# Antibody Fv design against a LuxR-family regulator

The target is a bacterial regulatory protein of the LuxR family, from Enterobacteriaceae.

Target sequence: MLKIKNDYFTLSVDLSSGRLTRKEKEIIRLLLAGYDAMTVSILTERSVKTVSTQKLSAYKKLGVKSDLTLFPVLIKRWGMQVSCHTQPLISGRPADAGSDLTHESGQ

Starting Fv: VH: EVQLVESGGGLVQPGGSLRLSCAASGFTVSNYLIHWVRQSPGKGLEWVARIYAGRGLTRYADSVKGRFTISADTSKNTAYLQMNSLRAEDTAIYYCSRSKVSGSGPLDYWGQGTLVTVSS VL: DIQMTQSPILLSASVGDRVTITCRASQDILNLLAWYQQRTNGSPRLLIYSASTLYSGVPSRFSGSRSGTDFTLTISSLQPEDIADYYCQQSASLPYTFGAGTKVEIK

The predicted pose of the binder on its target:
């Protein structure tokens, strides 16, 4: 059972039947936490090539075809539970959590 | 604007020590990887060391491991390279540079370099 | 270590010429290759990253491409200010490694 919490949501998924190695699980956990391959490489002290190879091996075992489909596949085929952290929204305006409308300032 | 300014180079005898400084401005050192890269006529451009001060992670080229120590003082926004047991083959211009932690990791800004000469 | 074999060592061309510099990696480095320009008495300057992405502020006459482990920097119309040494560099695996360089001069 993988459980991940970040600023936006809590994720829970059982991937045990996927036969992932310990290193492959670690990579999936870090990707679900929002880190890219370079950051995973730095944090795990593995080369980017090694991280990429292990990611692709995990994706093959999970039925994931691309980085963009990791969440949909885990939700649809693996039953990943997603619990969003509620935050106050401005009354009378559309909710844009998870939307790609305007990315807030940071810029 | 982003700037990196190296200092501390000079002439030193074999077996000696020297500490280089890389003063950063326009960005926070702990949010980036800071690198030392050296350039010599014999070996060209050679990566030496890297620090991710935000996580306390350091990496070194094999040719300098055990002799050089990369560090950072985040309150001064400055990285350092302590060079011990210096050898003639360490003679080079030493650049500091940075890269983002994410993405492809290019060295997007470089200092002007500081010359280290190791000679009897 | 990943060797980066750069050619030619010296390139003489006329202003306005299309010039091409190549770099071959000894192993797969994905697209994790950067190109740098170094003018006489200057520091390296980033031109291209991720094999083909133009860095901000770099003239559009510079472009990069990848075919497997072969990488190419192209200057579509050589200008006098492009006289410099050019280096490729891989960031896929530590130690990061550089090509030996290509000197570009006006004939």
């Amino acid at each position: 059972m993988l459980k991940i919490k970040n600023d936006y949501f809590t994720l829970s998924v059982d991937l045990s039947s996927g036969r992932l190695t310990r290193k492959e699980k670690e990579i999936i956990r870090l990707l679900l936490a929002g880190y890219d391959a370079m950051t995973v490489s730095i944090l795990t002290e593995r080369s980017v090539k090694t991280v990429s190879t292990q990611k692709l091996s995990a994706y093959k075992k999970l039925g994931v075809k691309s980085d963009l489909t990791l969440f949909p596949v885990l939700i649809k085929r693996w039953g990943m539970q997603v619990s969003c952290h509620t935050q106050p929204l401005i009354s009378g305006r559309p909710a844009d959590a998870g939307s790609d409308l305007t990315h807030e300032s940071g810029q | 604007e982003v700037q990196l300014v190296e200092s501390g180079g000079g002439l030193v005898q074999p077996g000696g020590s020297l500490r280089l400084s890389c003063a950063a401005s326009g960005f926070t050192v702990s949010n980036y990887l800071i690198h030392w890269v050296r350039q010599s006529p014999g070996k060209g451009l050679e990566w030496v060391a890297r620090i991710y001060a935000g996580r306390g992670l350091t990496r070194y080229a094999d040719s300098v491991k055990g002799r050089f120590t990369i560090s950072a003082d985040t309150s001064k926004n400055t990285a350092y390279l302590q060079m011990n047991s210096l050898r003639a083959e360490d003679t080079a211009i030493y650049y500091c540079s940075r890269s983002k932690v994410s993405g492809s990791g290019p060295l997007d800004y470089w200092g002007q370099g500081t010359l280290v000469t190791v000679s009897s | 270590d990943i060797q980066m074999t750069q050619s030619p060592i010296l390139l003489s061309a006329s202003v306005g010429d299309r010039v091409t510099i190549t770099c071959r990696a000894s192993q797969d480095i994905l697209n994790l290759l950067a190109w740098y320009q170094q003018r006489t008495n200057g520091s390296p300057r980033l031109l291209i990253y991720s094999a083909s992405t133009l860095y901000s502020g770099v003239p559009s006459r510079f472009s990069g491409s990848r075919s497997g482990t072969d990488f190419t920097l192209t200057i579509s119309s050589l200008q006098p200010e492009d006289i410099a040494d050019y280096y490729c560099q891989q960031s896929a695996s530590l130690p990061y490694t550089f090509g030996a360089g290509t000197k570009v001069e006006i004939k």

All structures and binding outcomes here come from computed predictions of the interface, not from measurement.

## CDR-H3 and the patch around target Ile42

The first mutant has tryptophan in place of HC Ser104, in CDR-H3, and scores below the starting design. (HC and LC mark the binder's heavy and light chains, each numbered sequentially.) The serine only grazes target Met38, and with tryptophan the complex cannot be modelled confidently. The indole may be too large for this spot, and the serine stays.

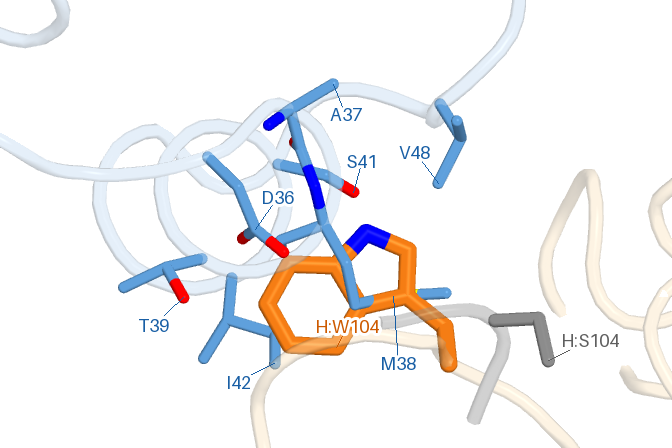
Tryptophan (orange) in place of HC Ser104 (gray), overlaid on the earlier pose, with target residues including Asp36, Met38 and Ile42 in blue. Throughout, dashed lines are the polar contacts of just the one model drawn; the discussion ignores those that don't recur across predictions.

Methionine in place of HC Leu33 in CDR-H1, together with leucine in place of HC Arg59 in CDR-H2, is expected to give a weaker binder than the start. HC Leu33 rests against target Ile42, a hydrophobic helix residue, while HC Arg59 brushes target Glu45. The mutant has no reliable pose. A poorer hydrophobic fit or the loss of a positive charge near the glutamate could be responsible, but the two cannot be separated.

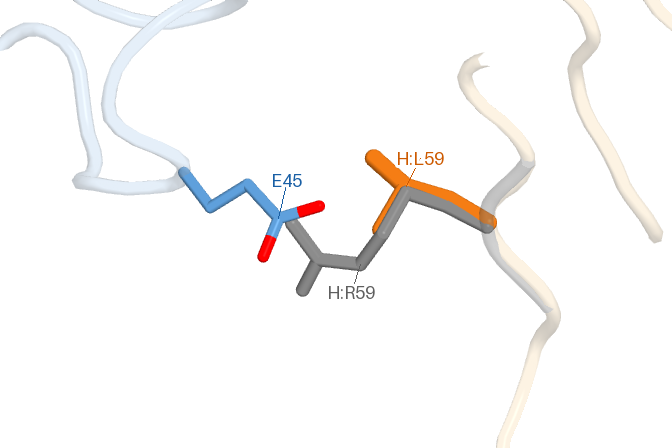
Leucine in place of HC Arg59, overlaid on the earlier pose beside target Glu45.

With tyrosine in place of HC Ser104, the Fv scores below the start. The serine's light touch on target Met38 gives way to an uncertain binding geometry. Tyrosine and tryptophan fare alike, which suggests that this part of CDR-H3 has little room for a large aromatic ring.

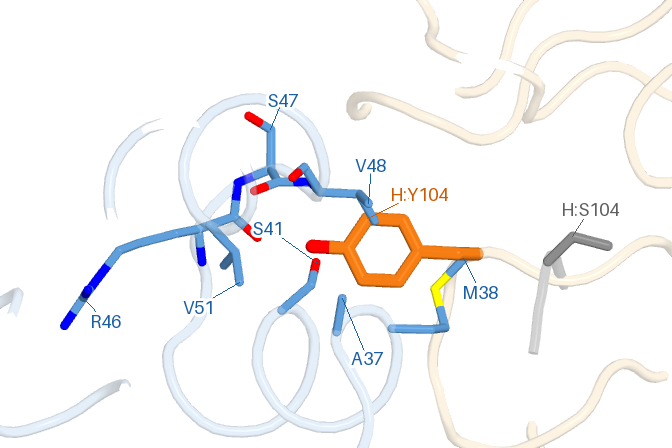
Tyrosine in place of HC Ser104, overlaid on the earlier pose near target Met38, Ser41 and Val48.

A CDR-H2 mutant carries phenylalanine in place of HC Tyr52 and alanine in place of HC Arg59, and is expected to be a weaker binder than the start. The tyrosine lies against target Ile42, and the arginine just reaches target Glu45. These substitutions remove a hydroxyl and a long charged side chain at once. The resulting model is too uncertain to show which loss matters.

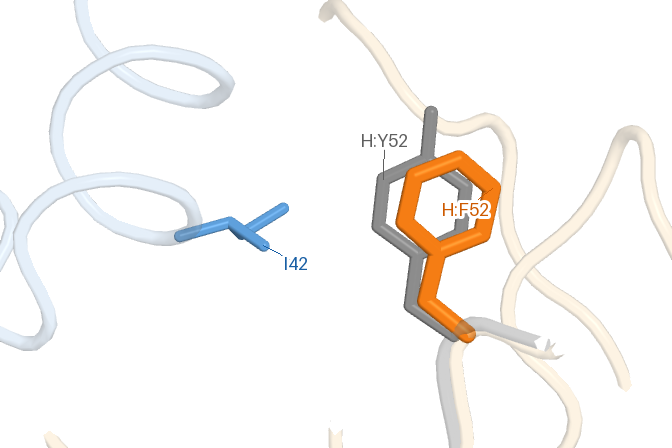
Phenylalanine in place of HC Tyr52 in the double mutant, overlaid on the earlier pose with target Ile42.

On its own, phenylalanine in place of HC Tyr52 also scores below the start, so losing the hydroxyl is enough to do harm. Phenylalanine could in principle cover target Ile42 as the tyrosine ring does, but no dependable pose emerges. The position may need the extra reach or polarity of tyrosine. The starting Fv remains the best design so far.

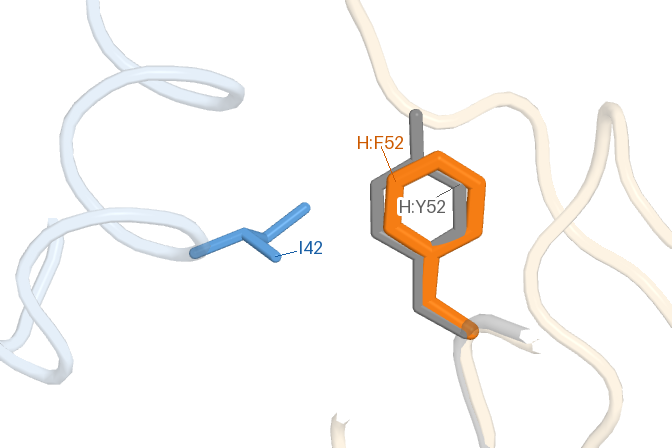
Phenylalanine alone in place of HC Tyr52, overlaid on the earlier pose with target Ile42.

## CDR-L3, CDR-H2 and CDR-H1

Aspartate in place of LC Ser93, in CDR-L3, scores above the start and is carried forward. Where the serine hardly meets target Ser47, a loop residue, the aspartate packs against it. Next door, LC Ala92 forms a backbone-to-backbone hydrogen bond with target Val48, so the larger polar side chain plausibly adds contact to a stretch that is already anchored.

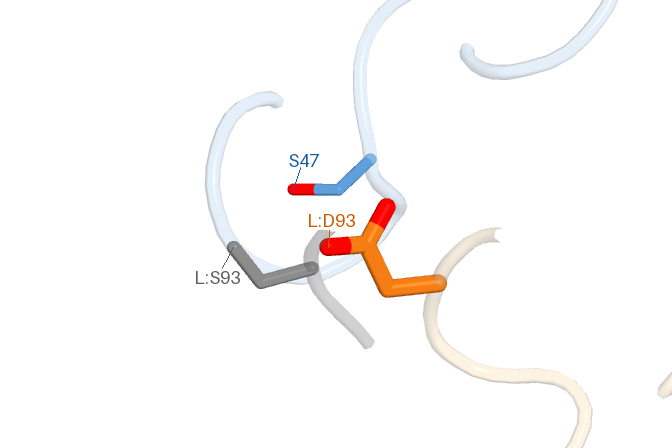
Aspartate in place of LC Ser93, beside target Ser47.

The mutant with tryptophan in place of HC Tyr52 is expected to be a stronger binder and becomes the best design so far. Tyrosine contacts only target Ile42, whereas tryptophan spans target Thr39, Ile42 and Leu43 along one face of the helix. Its neighbours adjust too. HC Arg50 now leans on target Ile42 as HC Leu57 eases away, and HC Val101 trades packing on target Thr39 for a hydrogen bond between their backbones. The order of phenylalanine, tyrosine and tryptophan suggests that this largely nonpolar patch rewards a side chain that covers more of it.

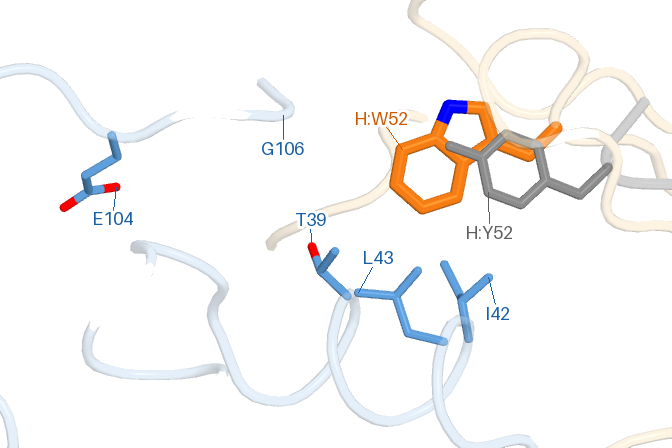
Tryptophan in place of HC Tyr52, with target residues including Thr39, Ile42 and Leu43.

Asparagine in place of LC Asp93 scores below the best design so far, and aspartate is kept. Both side chains sit against target Ser47, so the contacts do not explain the difference. Since aspartate outscores both neutral residues, its charge may help, perhaps through longer-range attraction to target Lys49.

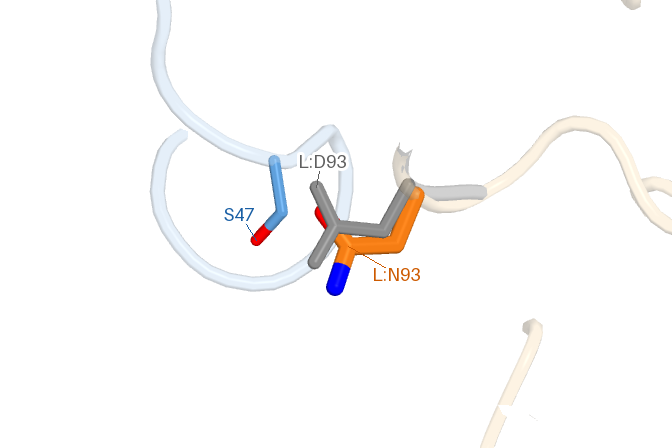
Asparagine in place of LC Asp93, beside target Ser47.

Combining threonine in place of HC Leu33 with glutamate in place of HC Leu57 is expected to make a far weaker binder than the best design so far. HC Leu33 packs against target Ile42, and HC Leu57, in CDR-H2, skims target Ile42 and Leu43. The mutant cannot be placed on the target with confidence. Polar and charged groups probably suit this greasy surface poorly, though neither substitution is tested alone. Both leucines stay.

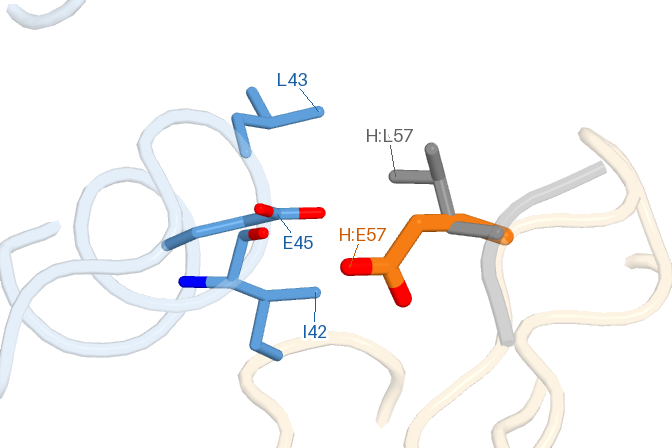
Glutamate in place of HC Leu57, overlaid on the earlier pose with target Ile42, Leu43 and Glu45.

## CDR-L1 and the heavy-chain loops

A mutant with threonine in place of HC Ser104 and phenylalanine in place of LC Leu32 scores far above the best design so far, and both substitutions are carried forward. In CDR-L1, the leucine contacts only target Val48, while the phenylalanine bridges target Val48 and Met38. The threonine, like the serine, merely grazes target Met38. Aromatic rings pack well against methionine, which makes the phenylalanine the likelier contributor, but the gain can be assigned only to the pair.

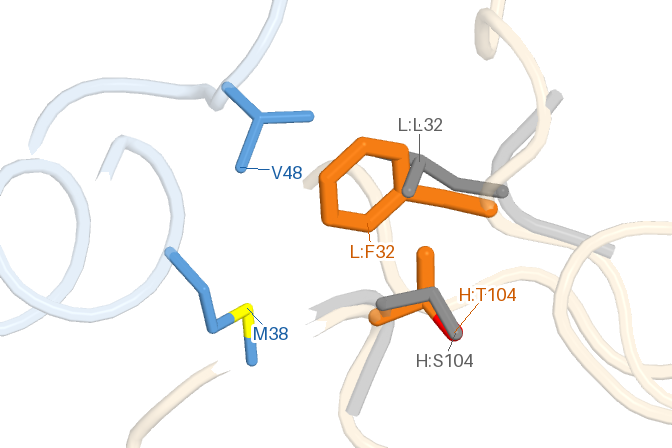
Phenylalanine in place of LC Leu32 and threonine in place of HC Ser104, with target Met38 and Val48.

Arginine in place of HC Lys100, in CDR-H3, scores about level with the best design so far. The lysine has no consistent partner on the target, whereas the arginine reaches target Glu104. The added contact brings no clear predicted benefit, and lysine is retained.

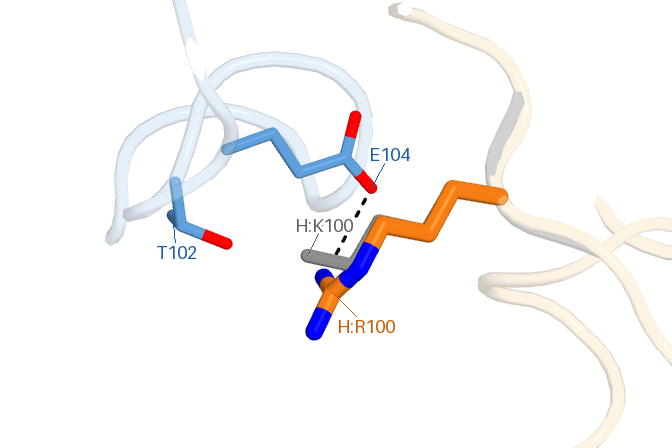
Arginine in place of HC Lys100 near target Thr102 and Glu104, with the earlier binder overlaid on the new pose.

With alanine in place of HC Pro106, also in CDR-H3, the Fv is expected to bind about as well as before. Neither residue keeps up a contact with the target. The loop seems not to depend on the rigid proline ring, though the substitution is not adopted.

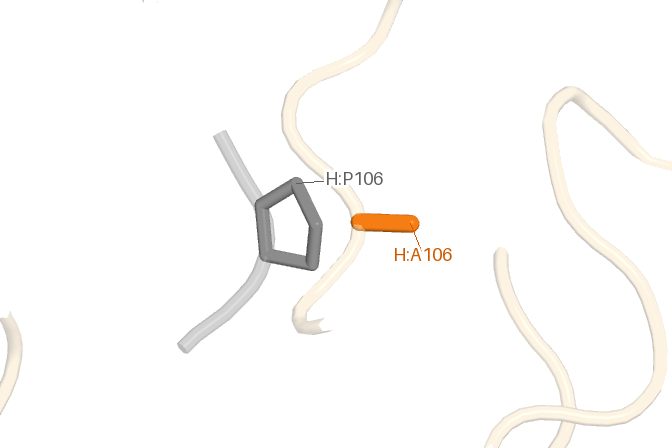
Alanine in place of HC Pro106, with no target residue close enough to draw.

Aspartate in place of HC Asn31, in CDR-H1, leaves predicted binding essentially unchanged and is not kept. Neither the amide nor the carboxylate engages the target steadily, so the new charge presumably has little to attract or repel.

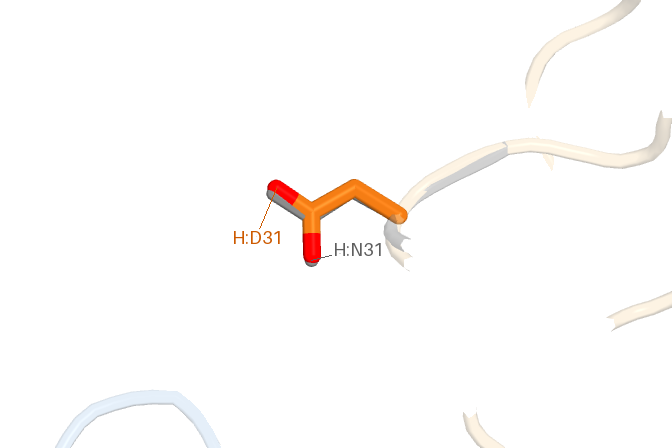
Aspartate in place of HC Asn31, with the earlier binder overlaid on the new pose and no target residue nearby.

The mutant carrying serine in place of HC Ala53 scores on a par with the best design so far. Although this CDR-H2 position adjoins HC Trp52, it makes no lasting target contact with or without the hydroxyl. Alanine stays.

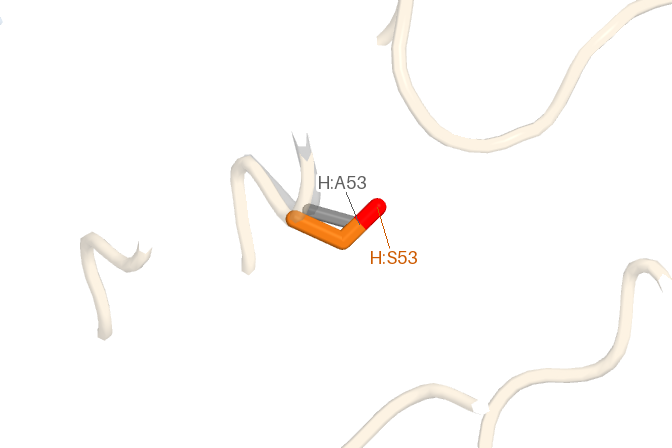
Serine in place of HC Ala53, with no target residue within drawing range.

Histidine in place of HC Gly105, in CDR-H3, is expected to give a much weaker binder, so glycine is retained. The glycine only brushes target Met38. Histidine presses against both target Met38 and Ile42, but the backbone-to-backbone hydrogen bond between HC Val101 and target Thr39 disappears. The added bulk, or the loss of glycine's backbone freedom, probably shifts the loop at a cost that the new packing cannot repay.

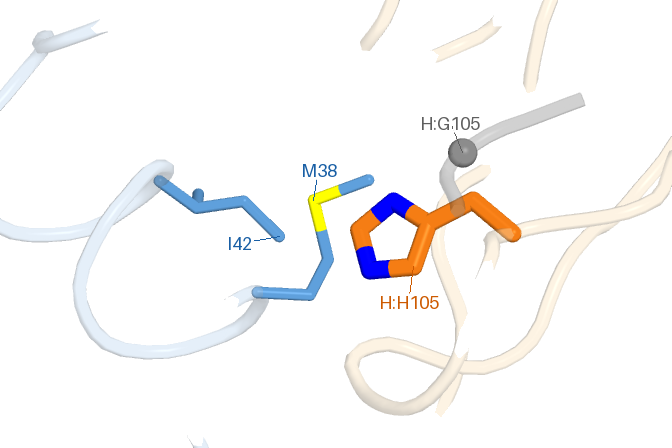
Histidine in place of HC Gly105, with target Met38 and Ile42.

## The whole interface

The best design overall carries HC Trp52, HC Thr104, LC Phe32 and LC Asp93. It scores far above the start, and its interface is modelled with confidence.

Final Fv: VH: EVQLVESGGGLVQPGGSLRLSCAASGFTVSNYLIHWVRQSPGKGLEWVARIWAGRGLTRYADSVKGRFTISADTSKNTAYLQMNSLRAEDTAIYYCSRSKVSGTGPLDYWGQGTLVTVSS VL: DIQMTQSPILLSASVGDRVTITCRASQDILNFLAWYQQRTNGSPRLLIYSASTLYSGVPSRFSGSRSGTDFTLTISSLQPEDIADYYCQQSADLPYTFGAGTKVEIK

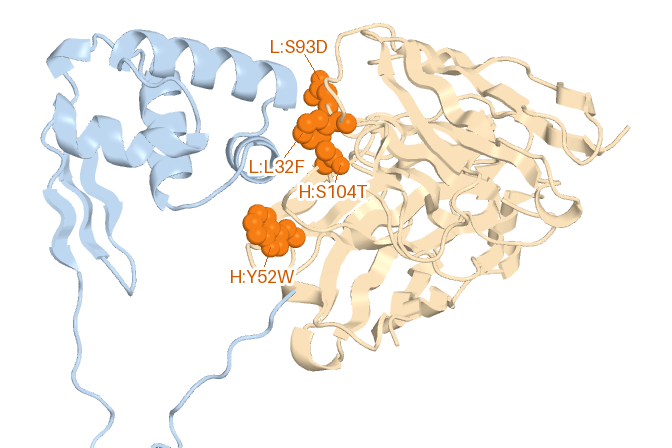
The final complex, with the target in pale blue, the binder in pale orange and the side chains that differ from the start as orange spheres.

The predictions favor broad nonpolar coverage of the target's helical surface. Tryptophan at HC 52 covers target Thr39, Ile42 and Leu43, with HC Leu33 and HC Arg50 also against target Ile42. Phenylalanine at LC 32, favored in combination with threonine at HC 104, covers target Met38 and Val48, while LC Leu30 lies against target Val48 and Lys49.

Polar contacts surround this packing in the model. The backbones of HC Val101, HC Gly103 and LC Ala92 hydrogen-bond to target Thr39, Asp36 and Val48 respectively, and HC Arg55 hydrogen-bonds to target Tyr35. Acidic side chains suit the light-chain side, where LC Asp28 forms a salt bridge with target Lys49 and LC Asp93 meets target Ser47.

The substitutions tried at HC 31, 53, 100 and 106 make little predicted difference. The predictions disfavor phenylalanine at HC 52, serine or asparagine at LC 93, and polar replacements for HC Leu33 and HC Leu57 together. They also favor keeping CDR-H3 small where it passes target Met38, with no large aromatic at HC 104 and glycine at HC 105.